The binder covers a largely helical surface on its target, an archaeal component of the KEOPS complex. One side of this surface is polar, with arginine, histidine and glutamine side chains. The other, formed by the target's C-terminal stretch, mixes leucines with acidic residues. The binder is an 86-residue minibinder that meets the surface mainly through its third and fourth helices.

Target sequence: MIHEIRGARAAIDDPEAVLRNAAAWAAGHGVEVLLADARAVVGRDHIESAVRHGERAKDQRAMATHTLAMESLLYLSGRRQIADAISVAGIRKGTTGVAVVVFGDTLAADFLEAMGWSADPTLLDAARKDLEVLGIREPERATVPRRREADLALERVALVDLEK

Starting binder sequence: SNLTFRERVIEKIKNNMDKFNDEEQEIAEMVIEELKKVDGENEDLTLKEIKKKLKKVHAEAYKKFGPRTLDSAFFKLMKLVQDVAQ

The two are predicted to dock like this:
């Protein structure tokens, strides 16, 4: 499966309207689109791992959800239930940074242009992220060296398959 | 075939060991050994029971390896398990 991941600056007031517009664009281009709140993304490796786990689940007909976008959100959030994953990592009113994943041959830049969003790759960086967004709290963070704290997000991704 | 699902998973991992780097191979061997822990040659496991054993190995491997190695290893292991399950 081909995918492209971009960070985007946005100003989301009506997340349901944004999701409808994204779904319409995706359908018109024969692709799938995942939109996640960039606060839930702890490095490019984190969202790349989540997307690859989702793609593998689809390829093996082992998805727990109906779409590749929703399946990838389970892995990104470290949650087994889609409602929890949406609560943790879904876009919402007040979202200013969006992680955009386009699954298919269409460029993510075309999607960003259609939405009127500006690319900002730093939104995907692990630096200055609050790990509590993923439910990773101070006692757990203390179990690893500071330089490895962001890698706890990858552990949450890996455990999803073993739990779902 | 004559092999149980559990035995087919073991063989699948052994046949794909070259896809694992050195640390991942240690984890894969831990999984093979855990899957061999049954009360008889004919004892089999469901997919859910295989996952439970993998989760046990994950917790043990975490003591020696970091989250990045675990993510990479268990991604590959789960891919192989699902290949057999189909």
């Amino acid at each position: 499966m081909i995918h492209e991941i971009r960070g985007a600056r946005a100003a989301i007031d009506d997340p349901e309207a944004v999701l409808r517009n994204a779904a319409a664009w995706a359908a018109g281009h024969g692709v799938e689109v995942l939109l996640a709140d960039a606060r839930a993304v702890v490095g490019r490796d984190h969202i790349e791992s989540a997307v690859r786990h989702g793609e593998r689940a689809k390829d093996q007909r082992a998805m727990a959800t109906h779409t590749l976008a929703m399946e990838s959100l389970l892995y990104l959030s470290g949650r087994r239930q889609i409602a929890d994953a949406i609560s943790v990592a879904g876009i919402r009113k007040g979202t200013t940074g969006v992680a955009v994943v386009v699954f298919g041959d269409t460029l993510a830049a075309d999607f960003l242009e259609a939405m009127g969003w500006s690319a900002d790759p730093t939104l995907l960086d692990a630096a200055r992220k609050d790990l509590e967004v993923l439910g990773i709290r101070e006692p757990e963070r203390a179990t690893v060296p500071r330089r490895r704290e962001a890698d706890l997000a990858l552990e949450r991704v890996a455990l999803v398959d073993l739990e779902k | 075939s004559n092999l149980t699902f559990r035995e087919r998973v073991i063989e699948k991992i052994k046949n794909n060991m070259d896809k694992f780097n050195d640390e991942e191979q240690e984890i894969a061997e831990m999984v093979i050994e855990e899957l061999k822990k049954v009360d008889g040659e004919n004892e089999d496991l469901t997919l859910k029971e295989i996952k439970k054993k993998l989760k046990k190995v994950h917790a043990e491997a975490y003591k020696k390896f970091g989250p990045r190695t675990l993510d990479s290893a268990f991604f590959k292991l789960m891919k192989l398990v699902q290949d057999v399950a189909q």

All structures here are computed, and each statement about binding is a prediction drawn from the modelled interface, with nothing measured. Each variant makes one substitution in the current lead, which at first is the starting binder.

## Variant 1: position 68

The substitution is R to E at position 68, in the binder's fourth helix. R68 forms salt bridges with target D45 and D151 and rests against target L154. After this substitution, the predicted affinity for the target is lower, and the starting binder remains the lead.

The variant cannot be placed reliably on the target, so its contacts are unknown. A likely reason for the loss is that glutamate gives up both salt bridges and brings a negative charge toward two aspartates.

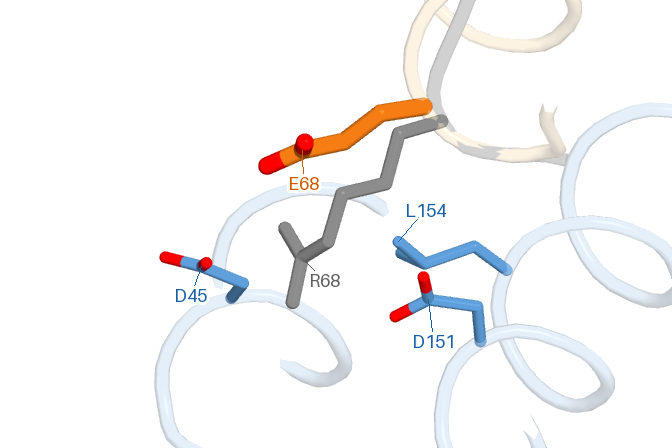
R to E at position 68, overlaid on the starting pose, with the old side chain in gray, the new one in orange and target D45, D151 and L154 in blue. The close-ups each come from a single predicted structure, whose polar contacts are dashed; the text follows the consensus of the predictions, so the two can differ.

## Variant 2: position 51

This variant changes K to L at position 51, in the third helix, where the lysine donates a hydrogen bond to the backbone of target K164. Carrying leucine, the binder is predicted to be impaired in binding relative to the current lead, and K51 is retained.

No dependable pose emerges. Leucine has no side-chain donor, so the substitution probably removes a polar tether to the end of the target chain.

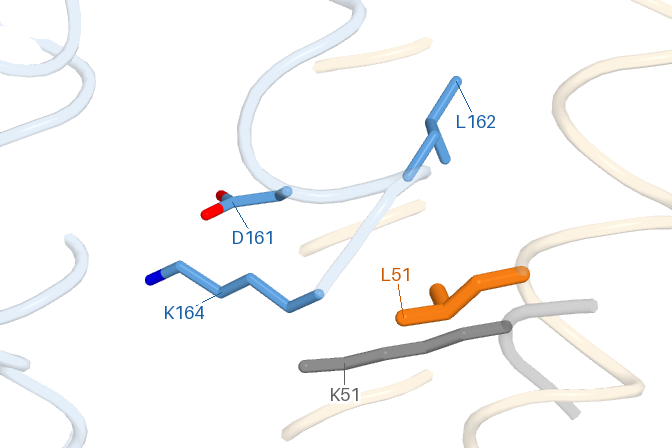
K to L at position 51, with target D161, L162 and K164.

## Variant 3: position 86

Q to N at position 86 alters the binder's last residue, just beyond the fourth helix. Q86 lies against target Q60 and hydrogen bonds to its backbone. With asparagine here, the binder is predicted to bind the target far more tightly, and this variant becomes the current lead.

N86 keeps the backbone hydrogen bond but no longer lies against Q60. An amide shorter by one methylene may make that bond with less strain, although the contacts do not explain so large a gain.

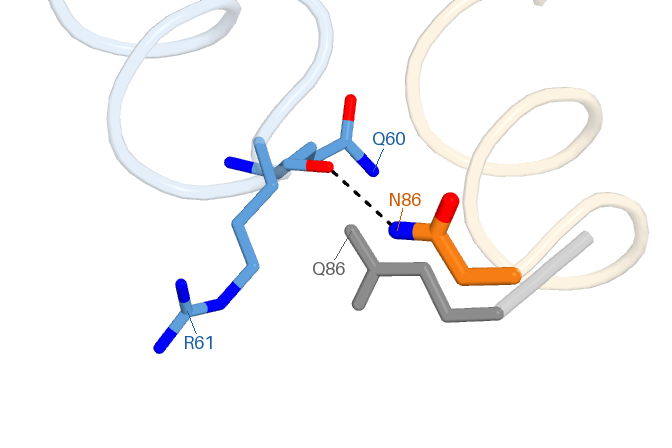
Q to N at position 86, with target Q60 and R61.

## Variant 4: position 68

In the lead that now contains N86, the substitution is R to S at position 68. The arginine pairs with target D45 and D151 and contacts target L154. Owing to this change, the modelled complex weakens greatly, so R68 stays.

The model gives no trustworthy placement for this variant. Serine is small and uncharged, which suggests that losing the long, positive side chain is damaging even without the repulsion expected from glutamate. The two substitutions are made in different leads, so the sizes of their losses are not directly comparable.

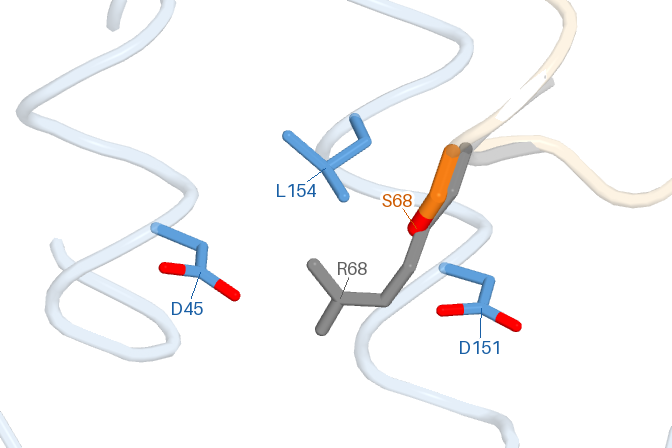
R to S at position 68, with target D45, D151 and L154.

## Variant 5: position 62

Here the change is Y to R at position 62, in the third helix. Y62 hydrogen bonds to target T143 and sits against target E155. After the substitution, the computed affinity is much higher, and R62 is carried forward.

Arginine preserves both contacts and adds a salt bridge with E155. Elsewhere, binder D71 gains contact with target A158, while binder H58 loses contact with target L162. The new charge pair is the likeliest source of the gain, since arginine can donate a hydrogen bond as tyrosine does while also complementing the neighbouring carboxylate.

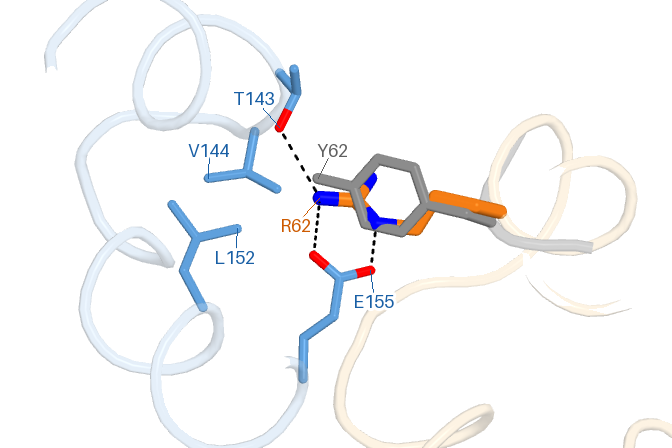
Y to R at position 62, with target T143, V144, L152 and E155.

## Variant 6: position 71

The substitution is D to A at position 71, in the fourth helix. D71 hydrogen bonds to target S49 and H53 and touches target A158. Carrying alanine, the binder shows improved predicted binding over the current lead and replaces it.

A71 gives up those contacts and settles against target L154. Binder H58 gains a hydrogen bond to target E155, binder P67 reaches target L152, and binder F75 gains a backbone hydrogen bond with target R56. Binder R68 loses its close packing with target D45 but keeps the salt bridge. Plausibly, the aspartate's hydrogen bonds do not repay the cost of partly burying a charge, and its removal lets the helices seat better.

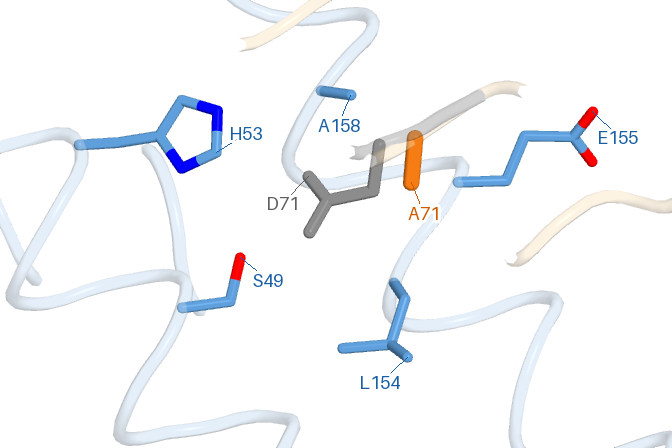
D to A at position 71, with target S49, H53, L154, E155 and A158.

## Variant 7: position 75

This variant changes F to Y at position 75, where the fourth-helix ring lies against target R52, H53 and R56. With tyrosine, the binder is expected to bind the target much as the current lead does, and F75 is kept.

Y75 retains contact with H53 and R56, including the backbone hydrogen bond, but loses R52. Either aromatic ring seems to suit this patch, with no evident benefit from the hydroxyl.

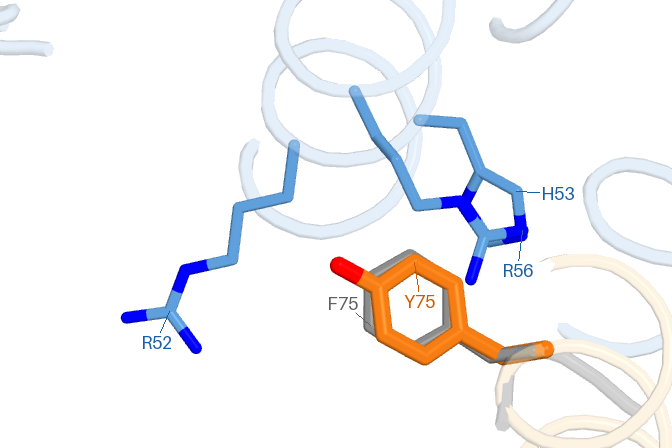
F to Y at position 75, with target R52, H53 and R56.

## Variant 8: position 71

A to M at position 71 lengthens a side chain whose only partner is target L154. With this substitution, the modelled complex stays about as stable as before, and the lead keeps A71.

M71 reaches target H53 and A158 as well as L154, while the hydrogen bond from binder H58 to target E155 disappears. These changes may offset each other. The similar results for alanine and methionine suggest that being nonpolar matters more here than being small.

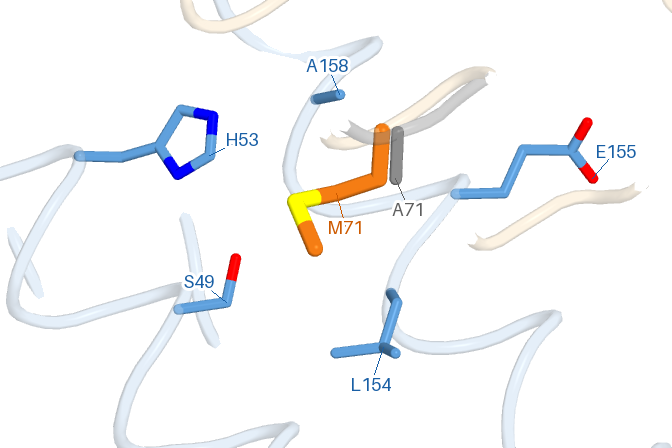
A to M at position 71, with target S49, H53, L154, E155 and A158.

## Variant 9: position 86

The substitution is N to T at position 86, whose asparagine hydrogen bonds to the backbone of target Q60. After the change, the predicted affinity is about the same, so N86 remains.

T86 only grazes Q60. The hydrogen bond therefore appears dispensable, and the earlier gain at this position may owe more to removing the longer glutamine than to any bond made by asparagine.

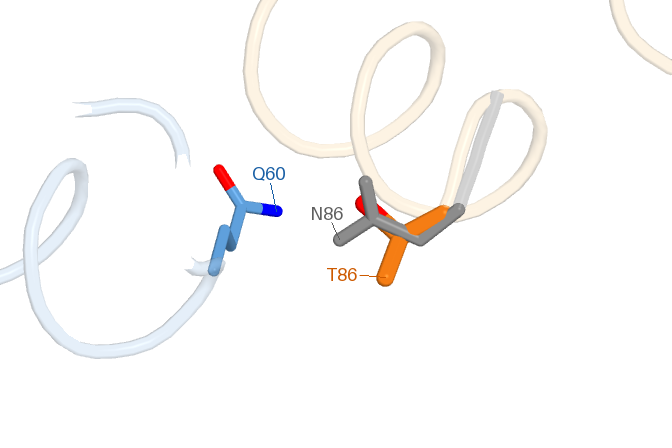
N to T at position 86, with target Q60.

## Variant 10: position 78

Here the change is M to R at position 78, in the fourth helix. M78 rests on target D161 and L162. Carrying arginine, the binder is essentially unchanged in predicted binding relative to the current lead, which keeps M78.

R78 still touches D161 and hydrogen bonds to its backbone, but loses contact with L162. Binder K51 meanwhile loses its own hydrogen bond to the D161 backbone. One donor seems to replace another, leaving no net benefit.

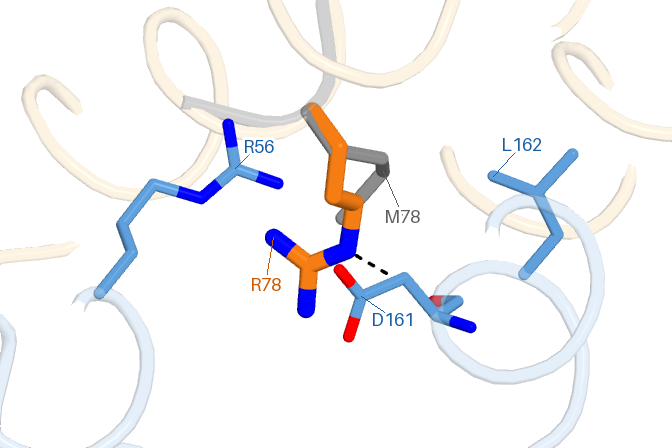
M to R at position 78, with target R56, D161 and L162.

## Variant 11: position 79

This variant changes K to I at position 79. In the fourth helix, K79 lies along target R56 and makes a backbone hydrogen bond with target Q60. With isoleucine, the binder is predicted to hold the target about as tightly as the current lead does, and the substitution is not adopted.

I79 keeps both interactions, although binder F75 loses its backbone hydrogen bond with R56. The lysine probably contributes through its aliphatic portion, which isoleucine can replace.

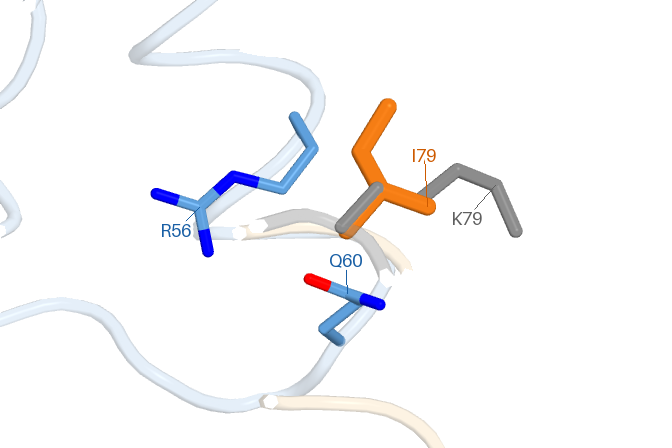
K to I at position 79, with target R56 and Q60.

## Variant 12: position 49

E to D at position 49 shortens a residue in the binder's third helix that has no persistent contact with the target. Following this substitution, the complex keeps roughly its computed strength, and E49 stays.

D49 likewise has no regular partner on the target. A neutral result is consistent with a change that preserves charge and lies outside the interface.

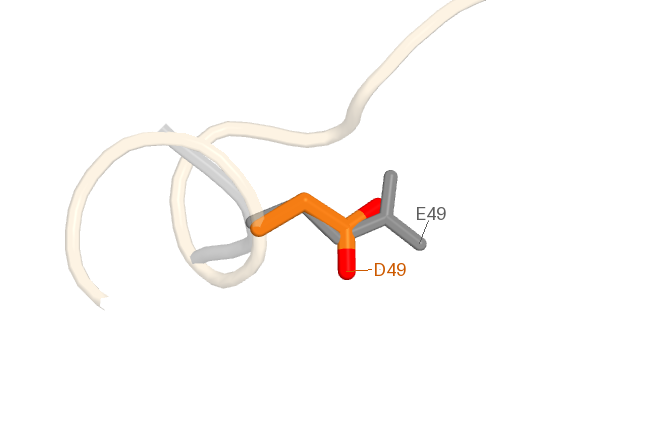
E to D at position 49, with no target residue near enough to be drawn.

## Variant 13: position 68

The substitution is R to K at position 68. In the current lead, R68 forms salt bridges with target D45 and D151, touches target L154 and sits near the like charge of target R148. After the substitution, the modelled affinity is about the same, and R68 is retained.

K68 contacts D151 and remains near R148, but shows neither salt bridge nor the L154 contact. Taken with the glutamate and serine variants, this suggests that a long, positive side chain near the aspartates matters more than exact salt-bridge geometry.

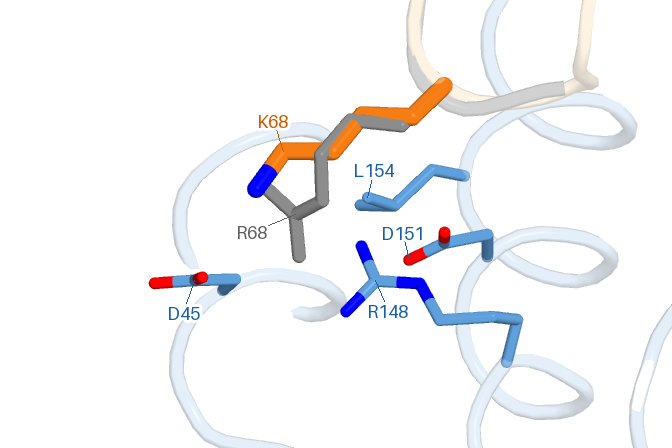
R to K at position 68, with target D45, R148, D151 and L154.

## Variant 14: position 83

Here the change is D to N at position 83, late in the fourth helix, where the aspartate hydrogen bonds to target Q60. Carrying asparagine, the binder is comparable to the current lead in predicted binding, and D83 is kept.

N83 makes only marginal contact with Q60. The lost hydrogen bond may be worth little because water can satisfy polar groups at the rim of an interface.

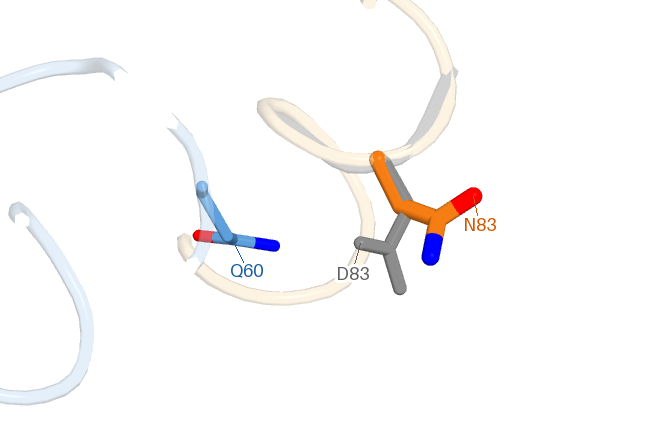
D to N at position 83, with target Q60.

## Variant 15: position 74

This variant changes F to S at position 74, a fourth-helix residue that leans on target L162. With serine, the binder is expected to bind the target much like the current lead, which keeps F74.

S74 scarcely reaches target A158 and L162. The contacts do not show why losing a large ring costs so little, though binder K51, L54 and M78 also contact L162 in the lead and may cover it sufficiently.

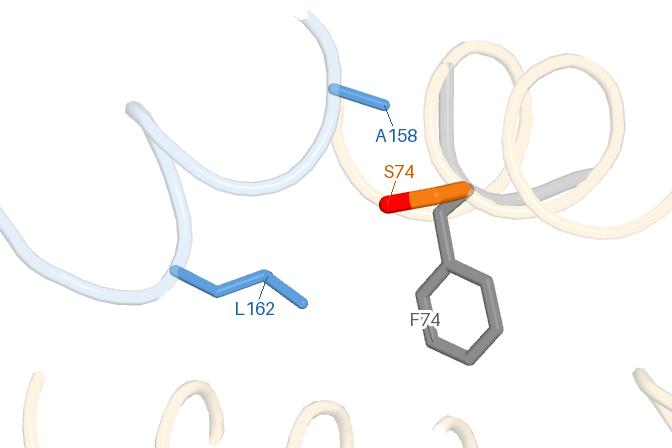
F to S at position 74, with target A158 and L162.

## Variant 16: position 82

The substitution is Q to N at position 82, in the fourth helix, where the glutamine lies against target Q60 and A62. With this change, the modelled complex holds about as firmly as before, and Q82 remains.

N82 keeps its contact with Q60 and adds a hydrogen bond to it, but no longer reaches A62. The exchange appears to be roughly even.

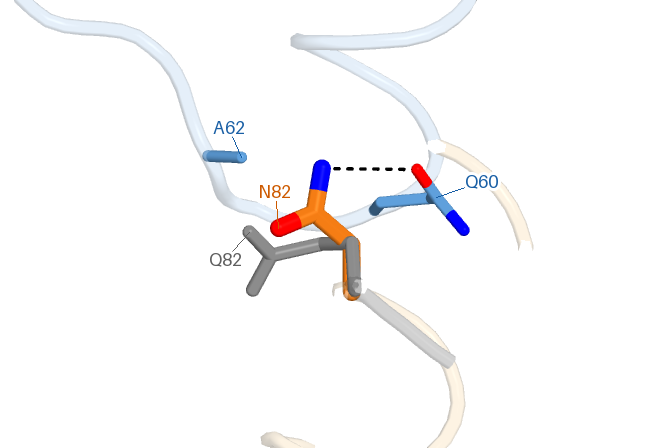
Q to N at position 82, with target Q60 and A62.

## The best design and what the target favors

The best design combines Q to N at position 86, Y to R at position 62 and D to A at position 71. It is predicted to bind far better than the starting binder, and its interface is modelled with confidence.

Final binder sequence: SNLTFRERVIEKIKNNMDKFNDEEQEIAEMVIEELKKVDGENEDLTLKEIKKKLKKVHAEARKKFGPRTLASAFFKLMKLVQDVAN

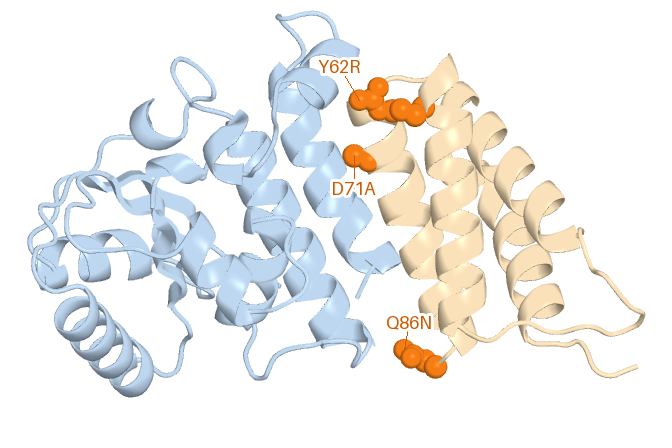
The whole final complex, with the target in pale blue, the binder in pale orange and the side chains that differ from the start as orange spheres.

The predictions favor positive side chains facing the target's acidic residues and chain end. On the binder, these are arginine at position 62 beside target E155, arginine or lysine at position 68 near target D45 and D151, and lysine at position 51 to reach the target's C-terminal backbone. They also favor a nonpolar residue, alanine or methionine, at position 71 against target L154, and a short polar residue, asparagine or threonine, at position 86.

Around these positions, binder L54, F74 and M78 cover target L162, binder K55 pairs with target E163, and binder H58 and P67 flank target E155. Either phenylalanine or tyrosine serves at position 75 against target H53 and R56. Binder positions 49, 74, 78, 79, 82 and 83 each tolerate the one substitution tried, which does not establish that they can all change together.

The predictions disfavor glutamate or serine at position 68 and leucine at position 51, and they rank tyrosine at 62, aspartate at 71 and glutamine at 86 below their replacements. On this surface, they appear to reward well-placed charge more consistently than additional hydrogen bonds.